The starting design is a 69-residue minibinder that lays two helices against its target, a barstar (barnase inhibitor) domain-containing protein.

Starting design: PPPPEIAREIRELKILLAAFRQLLAAFRRHLRELGPEEGRERAETKEEIRVIERHIREAEADLAAAQAQ

Target: MMNVFAHPPAGLQQAPHEIRMLAAGHQVSVREVVLTGVRDKEALMLAFLSGLGLTHSFGRNWDALYDVLTDPEQRPPRFALVLCDYDVFRRRNRQLSAQLESALLDAQQNVGEQGRMLWLLAEEPDSDTRHW

Structure prediction before any mutation:
């Protein structure tokens, strides 16, 4: 039910609370991209550089992001990209978030055509204290 | 006490700054590892460092403004 990795990637999905445990159980590599405070394309690309662990040669354009995400030499065959604080980012940056989603969904489709899996997951900051 | 929106902004800016400072350190390390024969990559790495530094300065200013609220 909350096992997103038991099913093929299907667009941008909500991240479950225990995503790292689920990912480990399904041999999925996880990278987190922190979008907190991001307000323009340049900052967004820096967030991706940080989240993907890249140190150079990544262009700050959509084609470059697509290439990094779809390259089997750079990405594991079962890979999850977690967008942290996405809801706030989307509300503050509607055009930019639409462009990002388009690029990510295109990458997901291409990765799938290669026989690999790219999950795209939106995560809210962990402040869940529903226990009492 | 700061309004809830301001408190959230302060937390968000601190998270962003921590991420960008780690990225800056990684790029500065990469620059140190490049040799003189790698001039194009050195220039590109320096440009990325300048971009990262600008965003850090902007976030620091926003943080200071929010904290003064």
């Amino acid at each position: 039910m909350m096992n997103v990795f038991a099913h093929p990637p299907a667009g941008l999905q909500q991240a479950p609370h225990e995503i790292r445990m689920l990912a480990a159980g399904h041999q999925v590599s996880v990278r987190e991209v922190v979008l907190t405070g991001v307000r323009d394309k340049e900052a967004l690309m820096l967030a991706f550089l940080s989240g993907l662990g890249l140190t150079h040669s990544f262009g700050r354009n959509w084609d470059a992001l697509y290439d990094v995400l779809t390259d089997p030499e750079q990405r594991p065959p079962r890979f999850a990209l977690v967008l942290c604080d996405y809801d706030v980012f989307r509300r503050r940056n509607r055009q930019l978030s639409a462009q990002l989603e388009s690029a990510l969904l295109d990458a997901q489709q291409n990765v799938g055509e290669q026989g690999r899996m790219l999950w795209l997951l939106a995560e809210e900051p962990d402040s869940d204290t529903r226990h009492w | 006490p700061p309004p809830p929106e301001i408190a959230r902004e302060i937390r968000e800016l601190k998270i962003l700054l921590a991420a960008f400072r780690q990225l800056l350190a990684a790029f500065r390390r990469h620059l140190r590892e490049l040799g003189p024969e790698e001039g194009r990559e050195r220039a590109e790495t320096k440009e990325e460092i300048r971009v990262i530094e600008r965003h850090i300065r902007e976030a620091e200013a926003d943080l200071a403004a929010a904290q003064a609220q």

The binder's F20 and L23, on the first helix, and V51, I52 and H55, on the second, gather around the target's helical L46. The first helix also reaches target loops at T36 and T55, while the second forms salt bridges with the target's E42 and R60. Every structure here is a prediction, and every binding outcome is inferred from those predictions rather than measured.

## Round 1: V51Q

The binder's V51, on the second helix, rests against the target's E42 and L46. What does V51Q do?

It is predicted to impair binding severely, and the starting design remains the current lead. The variant cannot be placed reliably on the target. A longer, polar side chain probably suits the surface of L46 less well than compact valine.

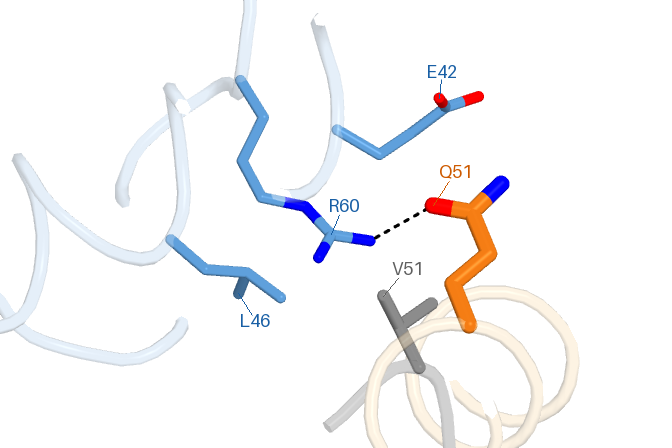
V51Q beside the target's E42, L46 and R60, with the old side chain in gray, the new one in orange and target residues in blue. Each close-up shows one of several predicted models, with close polar atoms joined by dashes; the discussion ignores those that don't recur across predictions.

## Round 2: L23I

On the first helix, L23 lies against the target's L46, L49 and S50. How does its isomer fare in L23I?

The variant ranks lower than the current lead, and its position on the target is uncertain. Isoleucine is just as hydrophobic but branches closer to the backbone, which suggests that shape matters here.

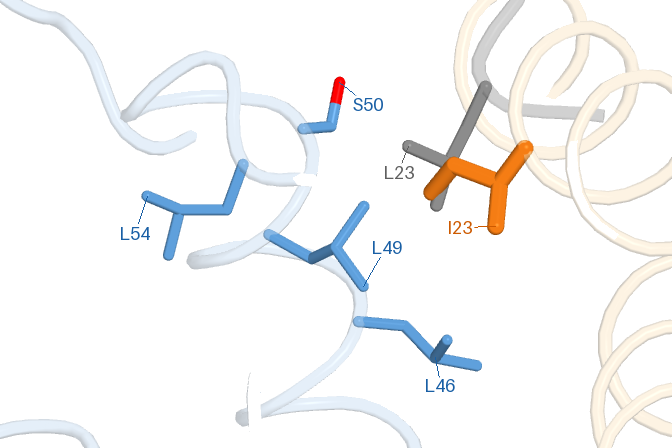
L23I with the target's L46, L49, S50 and L54.

## Round 3: I52Q

What follows from I52Q, at a second-helix position that touches the target's L46?

The design becomes far less likely to bind, by the model. No dependable arrangement of the complex emerges. As at binder position 51, the likely cost is putting a polar amide where hydrocarbon covers the target's leucine.

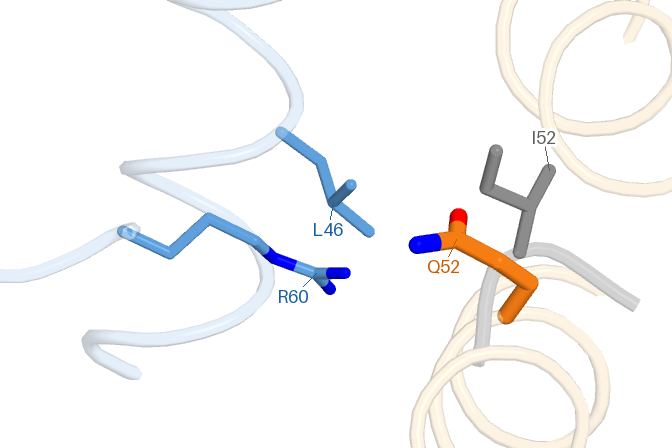
I52Q near the target's L46 and R60.

## Round 4: F27T

The ring of F27, on the first helix, meets the target's L49 and its loop residues T55 and H56. What happens with F27T?

It scores below the current lead, with no trustworthy pose from which to read contacts. Threonine may be too short to span the gap between the target's helix and loop.

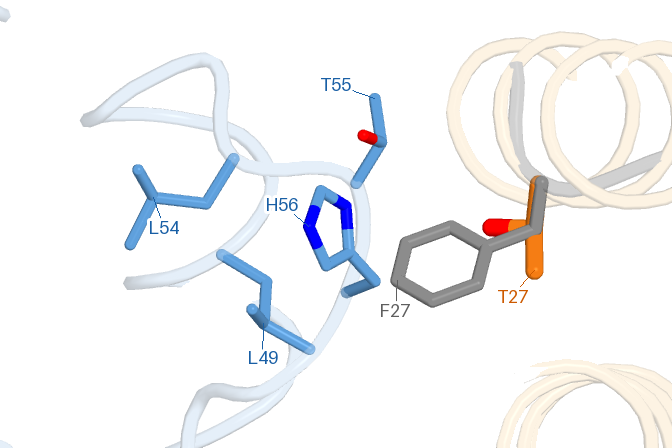
F27T, with the variant laid onto the earlier design's pose, beside the target's L49, L54, T55 and H56.

## Round 5: H55L

The binder's H55, on the second helix, hydrogen-bonds to the target's E42 and presses against E42, A43 and L46. How does H55L compare?

The mutation is predicted to impair binding, and the docking becomes unclear. Leucine could offer nonpolar contact but cannot form that hydrogen bond, which may account for the drop.

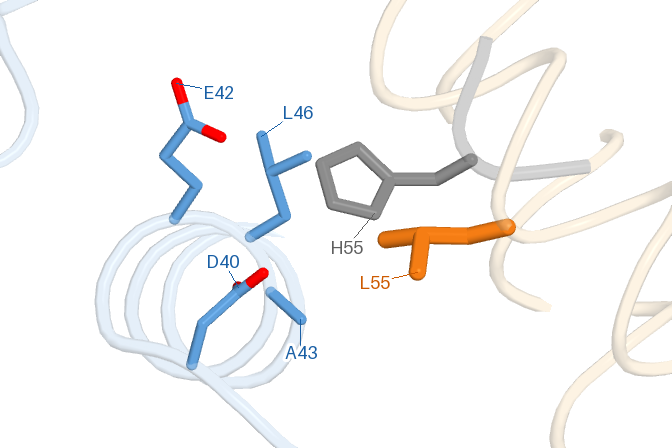
H55L among the target's D40, E42, A43 and L46.

## Round 6: F20H

F20, on the first helix, sits on the target's L46. Does F20H change the ranking?

Hardly at all, so the current lead stays. H20 keeps the L46 contact and adds a hydrogen bond to the target's S50. Elsewhere, binder L13 and L16 pick up target T36 and V34 respectively, and binder E12 is no longer close to the negative target D85. Binder L23 loses target L46, however, and binder H30 loses target T55. These gains and losses may cancel.

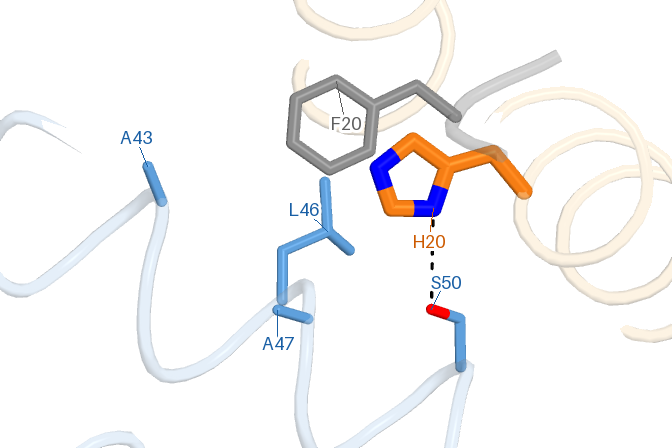
F20H with the target's A43, L46, A47 and S50.

## Round 7: L23V

What does L23V do at the binder leucine that contacts the target's L46, L49 and S50?

It makes the design less likely to bind, by the model, and leaves the pose unresolved. Valine and isoleucine both branch next to the backbone, so both results may reflect a need for leucine's shape or its greater ease in a helix.

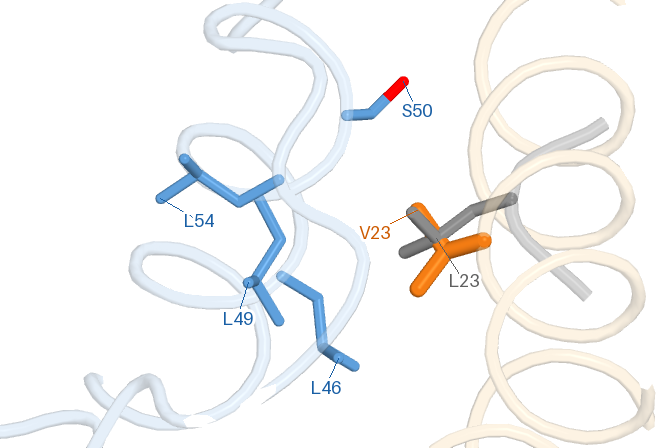
L23V facing the target's L46, L49, S50 and L54.

## Round 8: E48M

E48, on the second helix, touches the target's L49 and forms a salt bridge with its loop residue R60. What comes of E48M?

It is predicted to improve binding, and this variant becomes the current lead. M48 lies against R60, with neither the salt bridge nor the L49 contact. Flexible, nonpolar methionine may pack along the arginine while avoiding the cost of partly burying a charge.

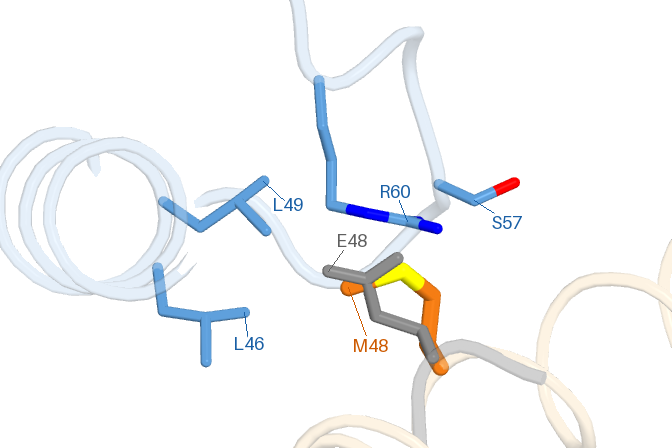
E48M beside the target's L46, L49, S57 and R60.

## Round 9: F27H

In the current lead, binder F27 contacts the target's T55 and H56. Where does F27H rank?

Far lower. H27 keeps T55 and touches the target's L49, but loses H56. Taken with F27T, this suggests that the site prefers a large nonpolar ring to smaller, more polar groups, though the contacts alone do not explain so large a fall.

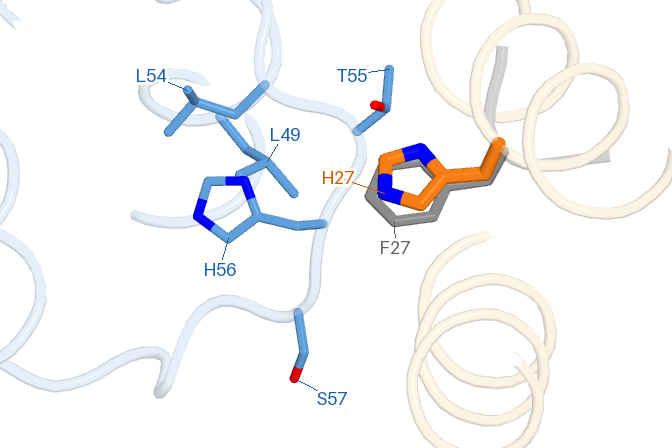
F27H with the target's L49, L54, T55, H56 and S57.

## Round 10: E12R

E12, on the first helix, rests on the target's T36 and pairs with its R92, while lying near its similarly charged D85. What is the effect of reversing the charge with E12R?

The variant scores below the current lead. R12 lies against D85 and forms salt bridges with both it and the target's E123, but the T36 and R92 contacts are gone. The new pairings apparently do not repay those losses.

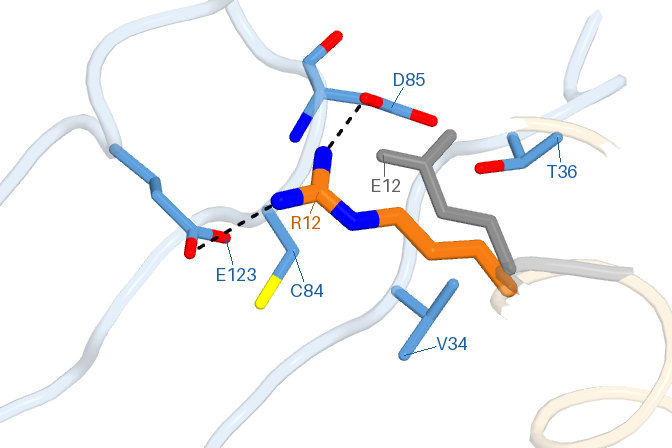
E12R, with the old binder laid onto the new pose, near the target's V34, T36, C84, D85 and E123.

## Round 11: E47Q

E47, on the second helix, only grazes the target's R60. Does E47Q make a difference?

Yes, it is predicted to impair binding. Q47 is just as marginal to R60, so the contacts offer no explanation. Losing a longer-range attraction to the arginine is one possibility.

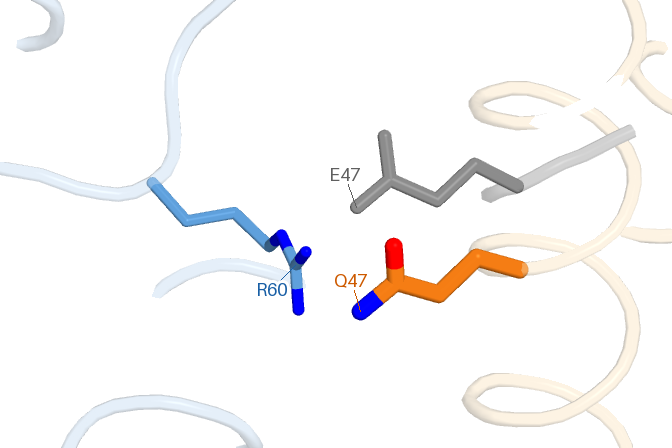
E47Q and the target's R60.

## Round 12: R8E

R8, early in the first helix, sits near another positive residue, the target's R92. How does R8E fare?

It ranks higher and joins E48M in the current lead. E8 makes only glancing contact with R92, so the benefit probably comes from removing repulsion more than from any close pairing.

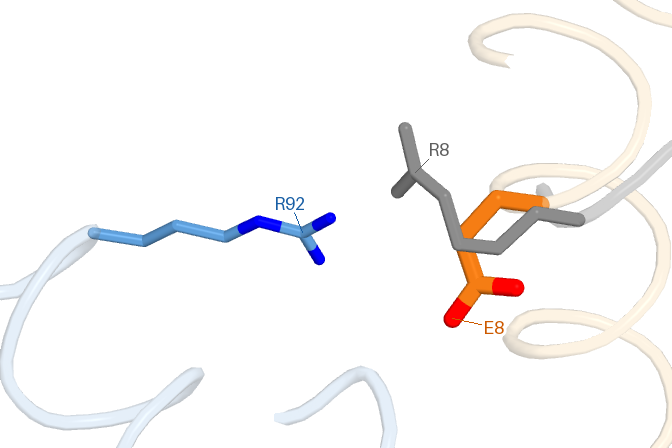
R8E and the target's R92.

## Round 13: H30Y

Late in the first helix, H30 leans on the target's loop at T55. What does H30Y bring?

The design is less likely to bind, by the model. Y30 merely brushes the target's T55 and H56, perhaps because the larger ring cannot settle against the loop as histidine does.

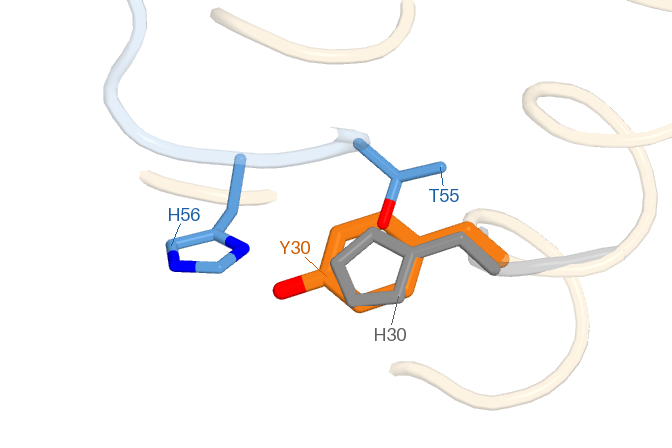
H30Y beside the target's T55 and H56.

## Round 14: A19V

A19, on the first helix, has no consistent contact with the target. What changes with A19V?

The variant scores above the current lead and replaces it, carrying R8E and E48M along. V19 reaches V34 on a target strand. Its extra methyl groups probably fill a nonpolar space that alanine leaves open.

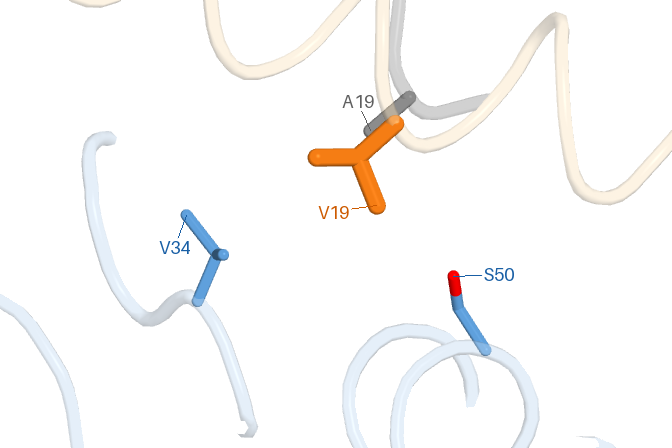
A19V with the target's V34 and S50.

## Round 15: F20H

Binder F20, now next to V19, touches the target's A43 and L46. How does F20H do in this setting?

It ranks about level with the current lead and is not kept. H20 holds on to L46 but loses A43, and this time shows no hydrogen bond to the target's S50. In both settings, either ring seems able to cover L46.

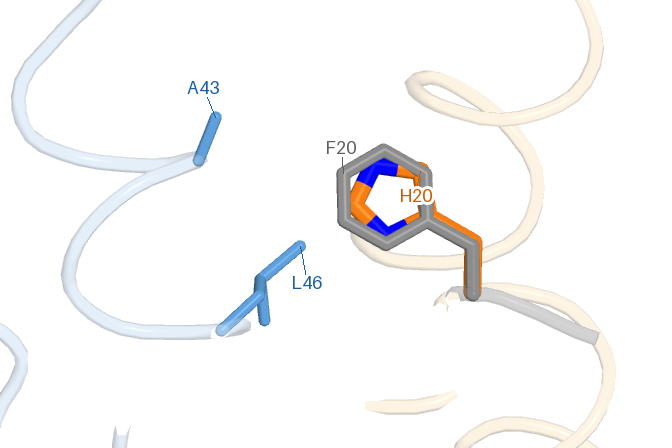
F20H near the target's A43 and L46.

## Round 16: L16N

L16, on the first helix, lies over the target's loop at G37. What is the result of L16N?

The mutation is predicted to impair binding. N16 hydrogen-bonds to the backbone of target T36 in place of the G37 contact, while binder F20 loses target A43 and binder I52 loses target L46. The polar contact may come at the price of looser central packing.

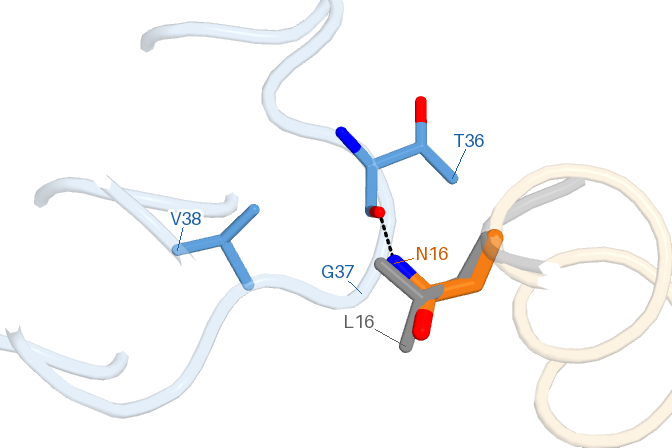
L16N beside the target's T36, G37 and V38.

## The final design

Which design ranks highest overall?

It is the one from round 14, carrying R8E+A19V+E48M. It ranks far higher than the start, and its interface is predicted with confidence.

Final design: PPPPEIAEEIRELKILLAVFRQLLAAFRRHLRELGPEEGRERAETKEMIRVIERHIREAEADLAAAQAQ

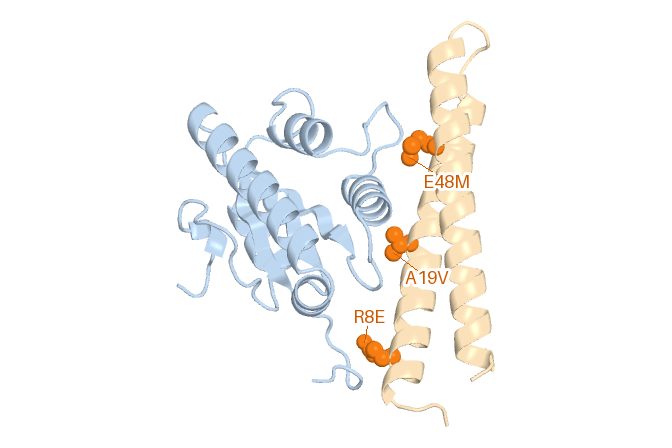
The whole final complex, with the target in pale blue, the binder in pale orange and the side chains of R8E+A19V+E48M as orange spheres.

What does this target want from a binder?

The predictions favor nonpolar cover on and around the target's L46, with leucine at binder position 23, valine at 51, isoleucine at 52 and a ring at 20, where phenylalanine and histidine do about equally well. Alongside, the target's E42 takes a hydrogen bond from binder H55 and a salt bridge from binder R54, although R54 is never varied.

Farther out, they favor binder F27 and H30 against the target's T55 loop, L16 over its G37, V19 against its V34 and M48 along its R60. Glutamate is preferred at binder positions 8 and 12, near the target's R92, and at 47, near its R60.

The predictions argue against polar amides at binder positions 16, 51 and 52, side chains that branch next to the backbone at 23, smaller polar residues at 27, tyrosine at 30 and leucine at 55. They also caution against giving up existing contacts for a new hydrogen bond or salt bridge, since L16N and E12R both make that trade and rank lower.